Side-chain changes in a minibinder against Falsibacillus signal peptidase I

The target is signal peptidase I from Falsibacillus, or possibly one domain of it: MLVDQSTVLLLKDVIQKEGKIRLPASGSSMYPFIQQGDMCQFVYVQQHEWKKGDILLFFSESLRLVAHRYYGKHHDKLLFKGDSNLGFDPPIKPEQVIGKLSVIEKKGKHIEINVAAAQLWKNIILYFPMISSMLRFFINHRNI

The starting binder is a 67-residue miniprotein: MSELTFEELVELADKTDDDEEFERVIAVMKEKADAVTDPEERAYREYVIRYHQLRRALRKGKWGFEV

A model of the two together, with the target as the first chain:
Amino acid sequence: MLVDQSTVLLLKDVIQKEGKIRLPASGSSMYPFIQQGDMCQFVYVQQHEWKKGDILLFFSESLRLVAHRYYGKHHDKLLFKGDSNLGFDPPIKPEQVIGKLSVIEKKGKHIEINVAAAQLWKNIILYFPMISSMLRFFINHRNI
Amino acid sequence: MSELTFEELVELADKTDDDEEFERVIAVMKEKADAVTDPEERAYREYVIRYHQLRRALRKGKWGFEV
Repeated sequence: MLVDQSTVLLLKDVIQKEGKIRLPASGSSMYPFIQQGDMCQFVYVQQHEWKKGDILLFFSESLRLVAHRYYGKHHDKLLFKGDSNLGFDPPIKPEQVIGKLSVIEKKGKHIEINVAAAQLWKNIILYFPMISSMLRFFINHRNI
Repeated sequence: MSELTFEELVELADKTDDDEEFERVIAVMKEKADAVTDPEERAYREYVIRYHQLRRALRKGKWGFEV
């Protein structure tokens, strides 16, 4: 969905005032952690609370809502990558970030991002980049 | 509905589940905002209308995100 810049500012205000929002996921770039149709809760957090490995919701330069894993700041730009993507997204500015993933709802089960399994997956993905290639290969050949 | 204050209309919009009723409430809110002569108050009311439209779209699942 394409939005304009005034809508981006309004959405930031909504999540800040509501504290959290729930949105359905589409796509495969965060497979298997976030899958098509998972309902995800994003909370408002200030920039100084963002940590490497967090999954952050941001507006892309084409003004689409995207959630990918945060890999840290390089100069004045933020680095993001989907868990099953081979490379980083175009650099993101801090003002493009809307919220942070806190809960994934899968068929009625709520998975808090801080549980041991989610934290283990985070560390695996961060420190073994070849796994992203294996996931992309699996996704590309699963639908054949 | 036209006899309600802007603030009462905001509360009605917030609790209305039916989409057609929501749009009717929004239309009245827009009329009341257009009738305001103070530019700051009109801008405030226009902002509130857009806020509630966006929040409803989010709650109704009209927006998703990509991974």

All structures and binding outcomes described here are computed by a model, and none has been measured.

The first step is W63F, in the binder's C-terminal loop, and its predicted effect is positive. The tryptophan lies against target M1, V3, T7 and L65, whereas the phenylalanine settles against T7 and L11. The smaller ring may fit this largely nonpolar patch more easily. Binder Y47 also gains a hydrogen bond to target K17. This variant becomes the current lead.

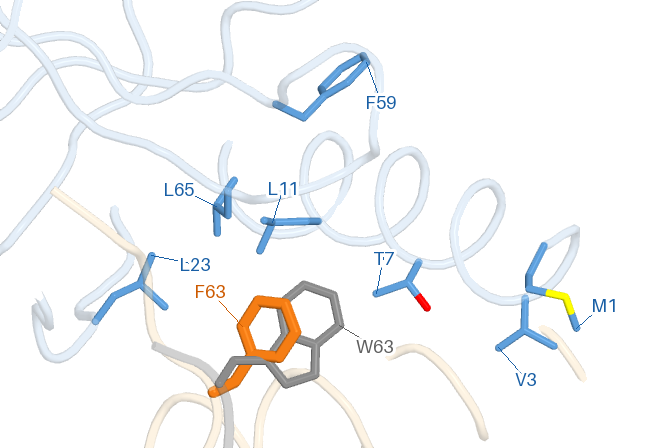
W63F near target M1, V3, T7, L11 and L65, with the old side chain gray, the new one orange and target residues blue. Only one of the repeated predictions is pictured each time, with dashes for its possible hydrogen bonds; the text counts only contacts that most of the models share.

Next, Y47R in the binder's third helix brings a predicted loss and is not kept. Both side chains touch target L10. Arginine trades the hydrogen bond to target K17 for a salt bridge with D13, but its positive charge now sits close to that of K17, which may outweigh the new pairing.

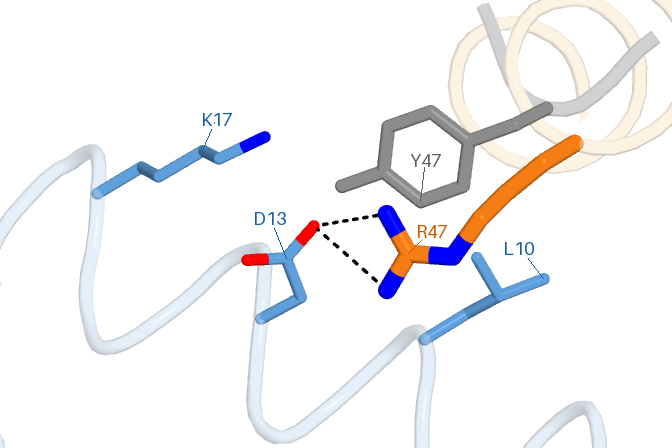
Y47R beside target L10, D13 and K17.

Combining L54M, E66I and V67K gives a large predicted loss. On the helix, methionine touches target L10 and V14 instead of L10 and L11. In the loop, I66 reaches target M30, I34 and A67, but loses the glutamate's salt bridge to R64 and its backbone hydrogen bonds to L65 and A67. K67 gives up the valine's packing, including that on target M30 and I34, and brings a like charge near R64. The loop's disruption is a plausible cause, though no single change can be blamed.

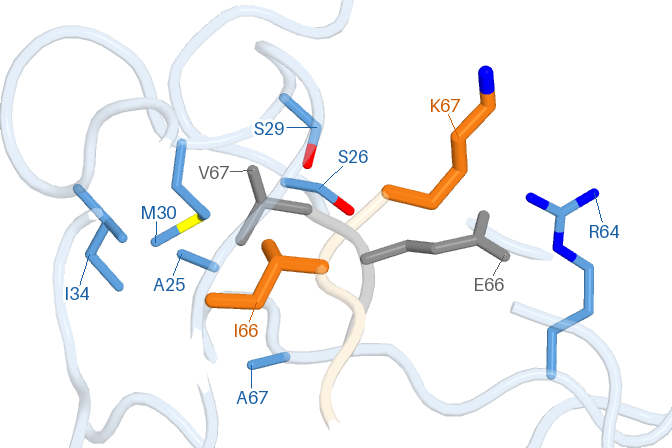
V67K and E66I among target S29, M30, I34, R64 and A67.

For F65R, the predicted effect is strongly negative. The phenylalanine fills a pocket formed by target L23, P24, A25, C40, F42, L57, L65 and A67, while its backbone hydrogen-bonds to P24 and S26. With arginine, the model cannot place the binder reliably, probably because so nonpolar a pocket cannot accommodate a charge.

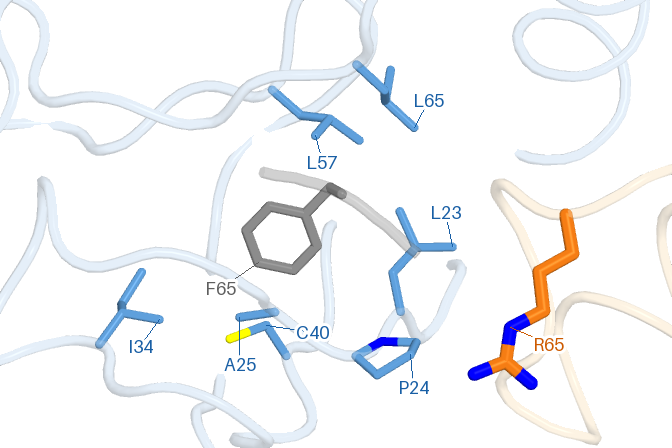
F65R laid onto the earlier design's pose, near target L23, C40, L57 and L65.

The following step joins Y47R, R55K and L58I, for a predicted gain. R47 again pairs with target D13, this time without the close approach to K17. K55 preserves the arginine's salt bridge to target E18, and I58 keeps the leucine's contact with L23 while leaving L11. Binder Y51 gains contact with target D13 but loses a hydrogen bond to E18. Since Y47R alone is unfavorable, the benefit presumably comes from the other changes or from the combination. All three pass into the current lead.

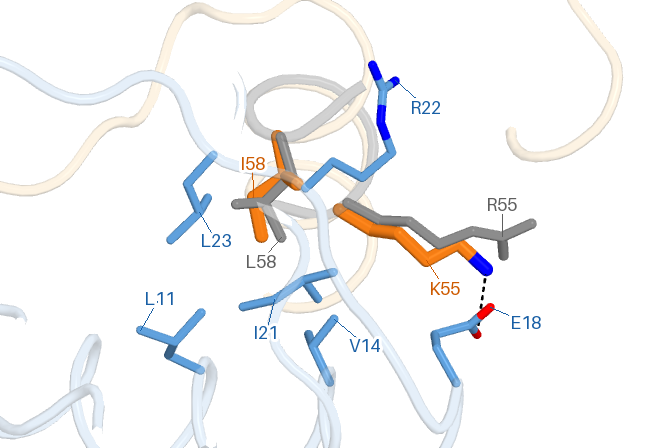
L58I and R55K near target L11, E18 and L23.

A large predicted loss follows from R50H, Y51F and I58M together. H50 adds contact with target S6 and a hydrogen bond to T7, and M58 reaches I21 as well as L23. However, F51 lies on target L10 and V14, leaving the tyrosine's charged neighbors D13 and K17, and binder K55 loses its salt bridge to E18. The new contacts apparently do not make up for the weakened polar ones, and the set is dropped.

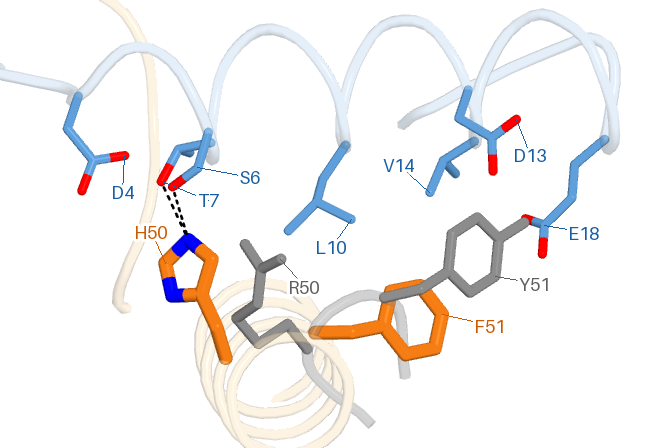
R50H and Y51F near target S6, T7, L10, D13 and V14.

With F63Q, the predicted effect is negative. In the current lead, the ring touches target M1, V3, T7, L11 and L65, but glutamine touches only L23. Binder E66 also loses its hydrogen bond to the backbone of target M1. A flexible amide seems a poor cover for this nonpolar surface.

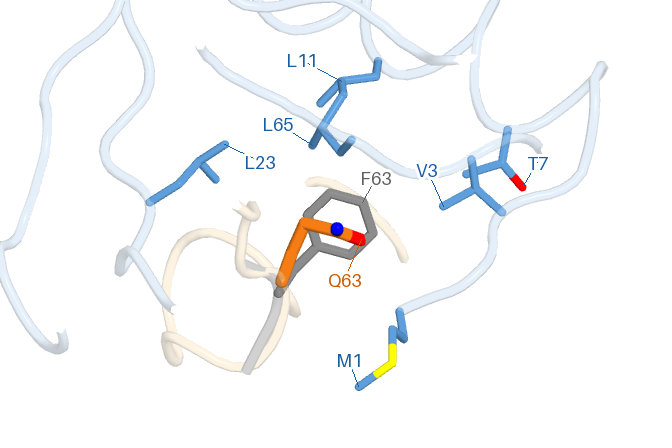
F63Q among target M1, V3, L11, L23 and L65.

Shortening three side chains through R47G, E66D and V67A produces a predicted loss. Glycine forfeits the salt bridge to target D13 and scarcely reaches L10. D66 retains the bridge to target R64 and the backbone pairing, but not the hydrogen bond to M1. A67 in the binder still touches target M30 and I34, though no longer G27 or S28. These small deficits may add up, but their shares cannot be separated.

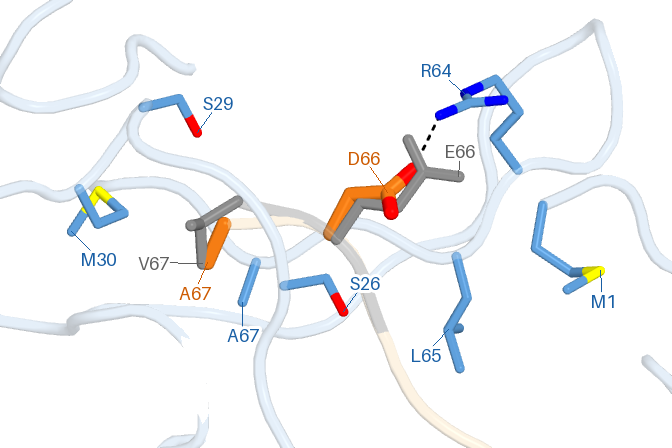
V67A and E66D near target M1, S29, M30 and R64.

R56F, on the third helix, yields a predicted gain and is carried forward. Neither residue makes lasting contact with the target. Binder K55 gains contact with target V14, while binder R50 slips off L10. The contacts do not explain the result, although an indirect effect on the helix is possible.

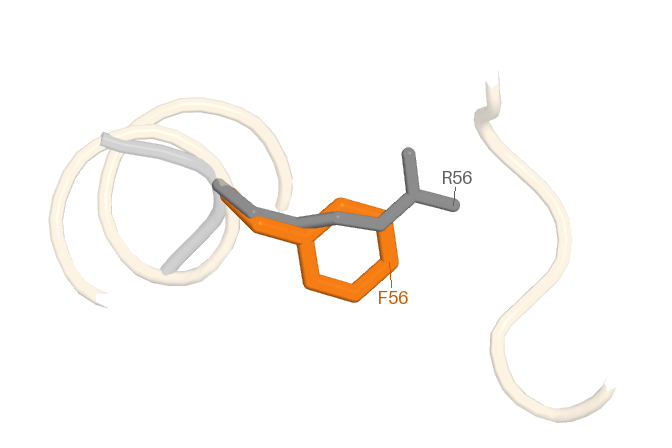
R56F, with no target residue close enough to be drawn.

The predicted effect of I58Q is strongly negative. Isoleucine rests on target L23, whereas the glutamine variant has no dependable binding pose. L23 also lines the pocket for binder F65, so a polar group here may disturb a shared hydrophobic cluster.

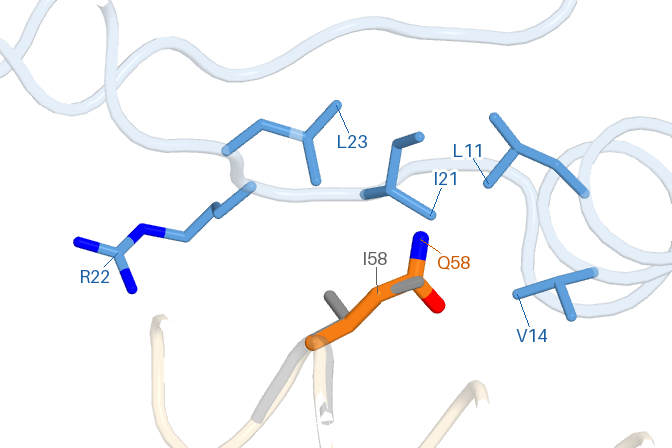
I58Q laid onto the earlier design's pose, near target L11, I21 and L23.

L54I results in a predicted loss. Leucine spans target L10 and L11, while isoleucine touches T7 and L10, and binder R50 returns to L10. The isomers are similarly hydrophobic, so shape is the likelier explanation: branching nearer the backbone appears to cost the contact with L11.

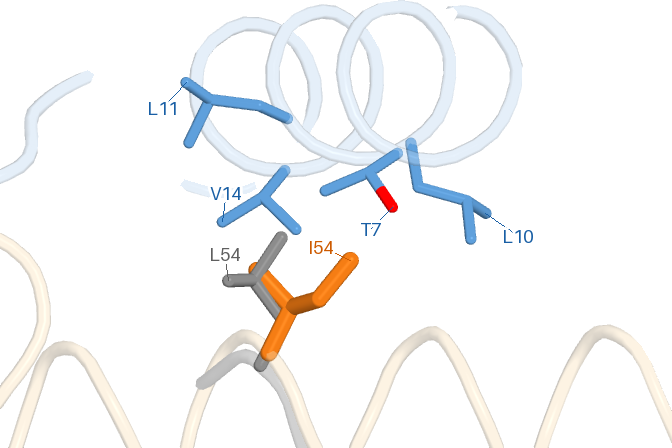
L54I against target T7, L10 and L11.

Making K55H, G64L and F65H at once causes a large predicted loss. The model finds no reliable arrangement, so the new contacts are unknown. The changes remove the lysine that pairs with target E18, add bulk where glycine only grazes the target, and put a polar ring in place of the pocket-filling phenylalanine. The last would agree with F65R, but it is not tested alone.

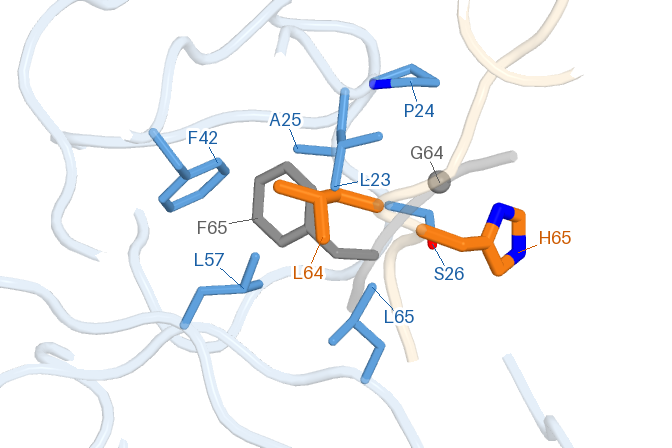
F65H and G64L laid onto the earlier design's pose, near target L23, P24, F42 and L65.

For Y51N, F65Y and E66I, the predicted effect is again strongly negative, and the binder's placement is uncertain. In the current lead, Y51 lies across target D13, V14 and K17 and hydrogen-bonds to E18, a span asparagine is unlikely to match. Tyrosine at binder position 65 would bring a hydroxyl into the nonpolar pocket, and I66 cannot pair with the charge of target R64. Any of these could contribute.

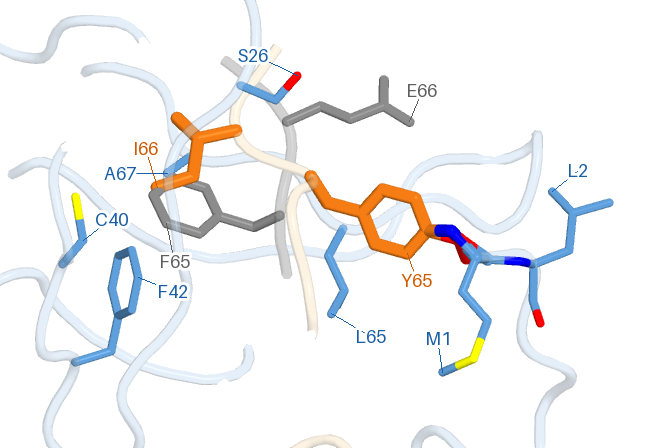
F65Y and E66I near target M1, C40, F42 and L65.

Trimming the helix side chain with I58V leads to a predicted loss. Valine keeps the contact with target L23 and adds I21, so the contacts alone do not account for the outcome. With one carbon fewer, it may fill the space less completely.

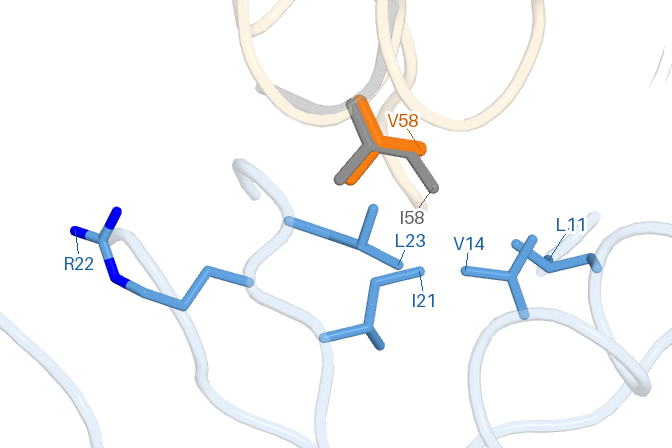
I58V beside target I21 and L23.

R50V carries a large predicted loss. Valine sits on target L10, which the arginine only brushes, and binder F63 gains L23, but binder R47 loses its salt bridge to D13. That lost pairing may matter, as may valine's weaker tendency to form a helix.

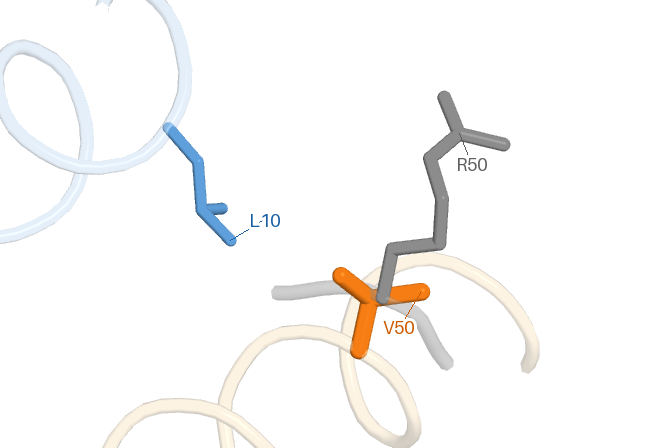
R50V beside target L10.

The predicted effect of E66Q is about neutral, and the current lead stays. Glutamine loses the salt bridge to target R64 and the contacts with M1, yet keeps the backbone hydrogen bonds to target L65 and A67. This suggests that the backbone pairing matters more here than the charge.

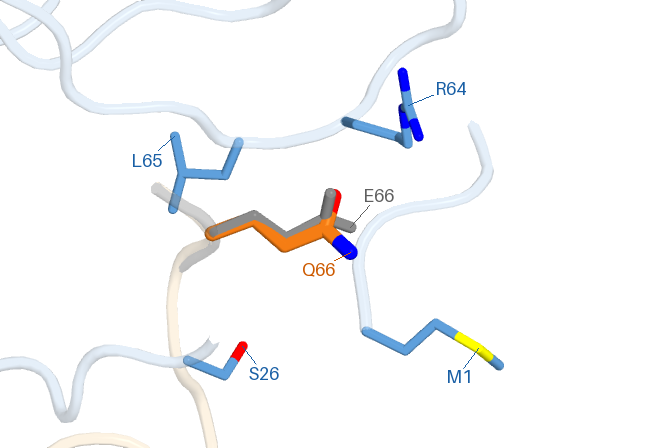
E66Q near target M1, R64 and L65.

Together, R47Y, K55P and G64D give a large predicted loss. Y47 stays on target L10 and replaces the salt bridge to D13 with a hydrogen bond. Proline abandons target V14 and E18 and, lacking a backbone NH, probably distorts the helix. D64 presses on target P24 and S26, and binder F65 loses a hydrogen bond to S26.

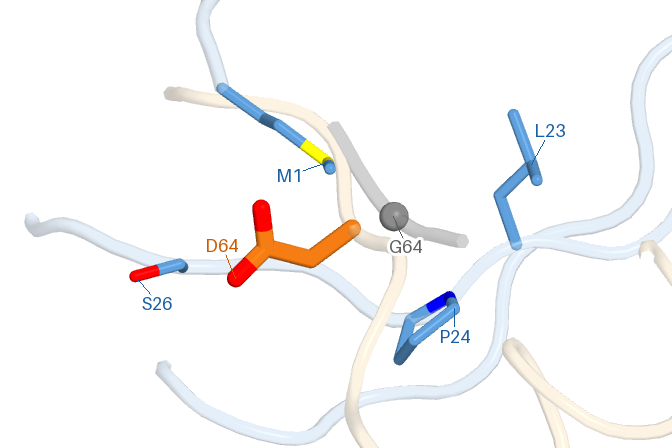
G64D near target P24 and S26.

On its own, G64D has a negative predicted effect. Aspartate touches target P24, which glycine only skims. Binder F65 again loses a hydrogen bond to target S26, while binder V67 exchanges its packing on S28 for backbone bonds to S28 and S29. Glycine may allow a loop shape that aspartate disturbs. The loss is smaller than in the previous step, so R47Y, K55P or both probably add to the damage there.

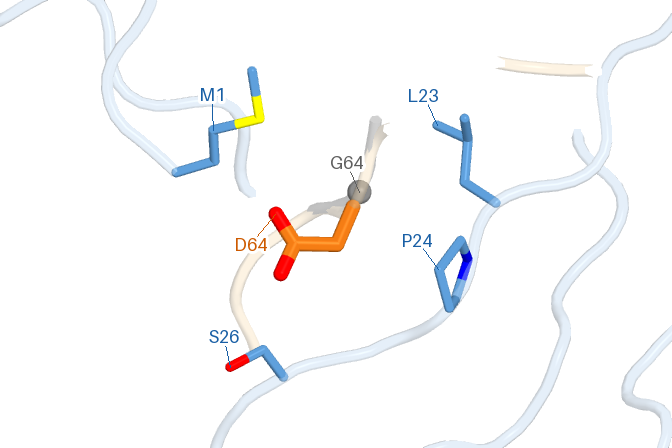
G64D beside target L23, P24 and S26.

The best design overall carries Y47R, R55K, R56F, L58I and W63F, with a large predicted gain over the start and a confidently modelled interface. Its sequence is: MSELTFEELVELADKTDDDEEFERVIAVMKEKADAVTDPEERAYRERVIRYHQLKFAIRKGKFGFEV

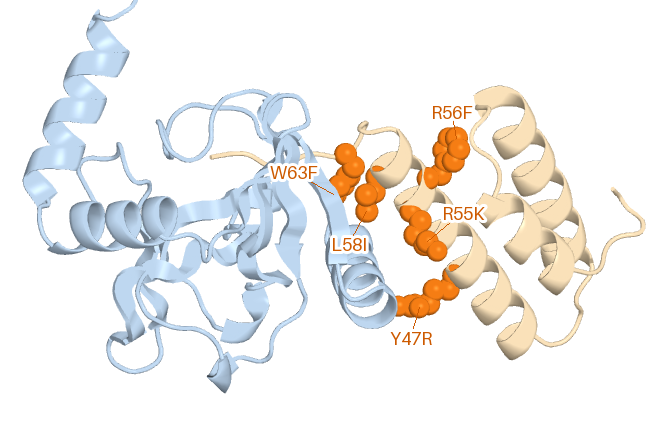
The whole final complex, with the target pale blue, the binder pale orange and side chains that differ from the start as orange spheres.

Against this target, the predictions favor a nonpolar anchor in the binder's C-terminal loop: F65 in the pocket around target L23, F42 and L57, and F63 over the target's N-terminal residues. Glycine is preferred at binder position 64. Position 66 accepts glutamate or glutamine, with its backbone paired to the target strand, and V67 supplies a compact nonpolar contact with target M30 and I34.

On the helix, they favor binder L54 against target L10 and L11, and I58 against L23. Binder R47, Y51 and K55 meet the target's charged stretch from D13 to E18, although R47 is favored only alongside other changes. R50 and F56 are worth keeping despite little or no direct contact. The predictions argue against charged or polar side chains at binder positions 58, 63 and 65, against isoleucine at 54 and valine at 50 or 58, and, less directly, against proline in the helix or positive charge close to target K17 or R64.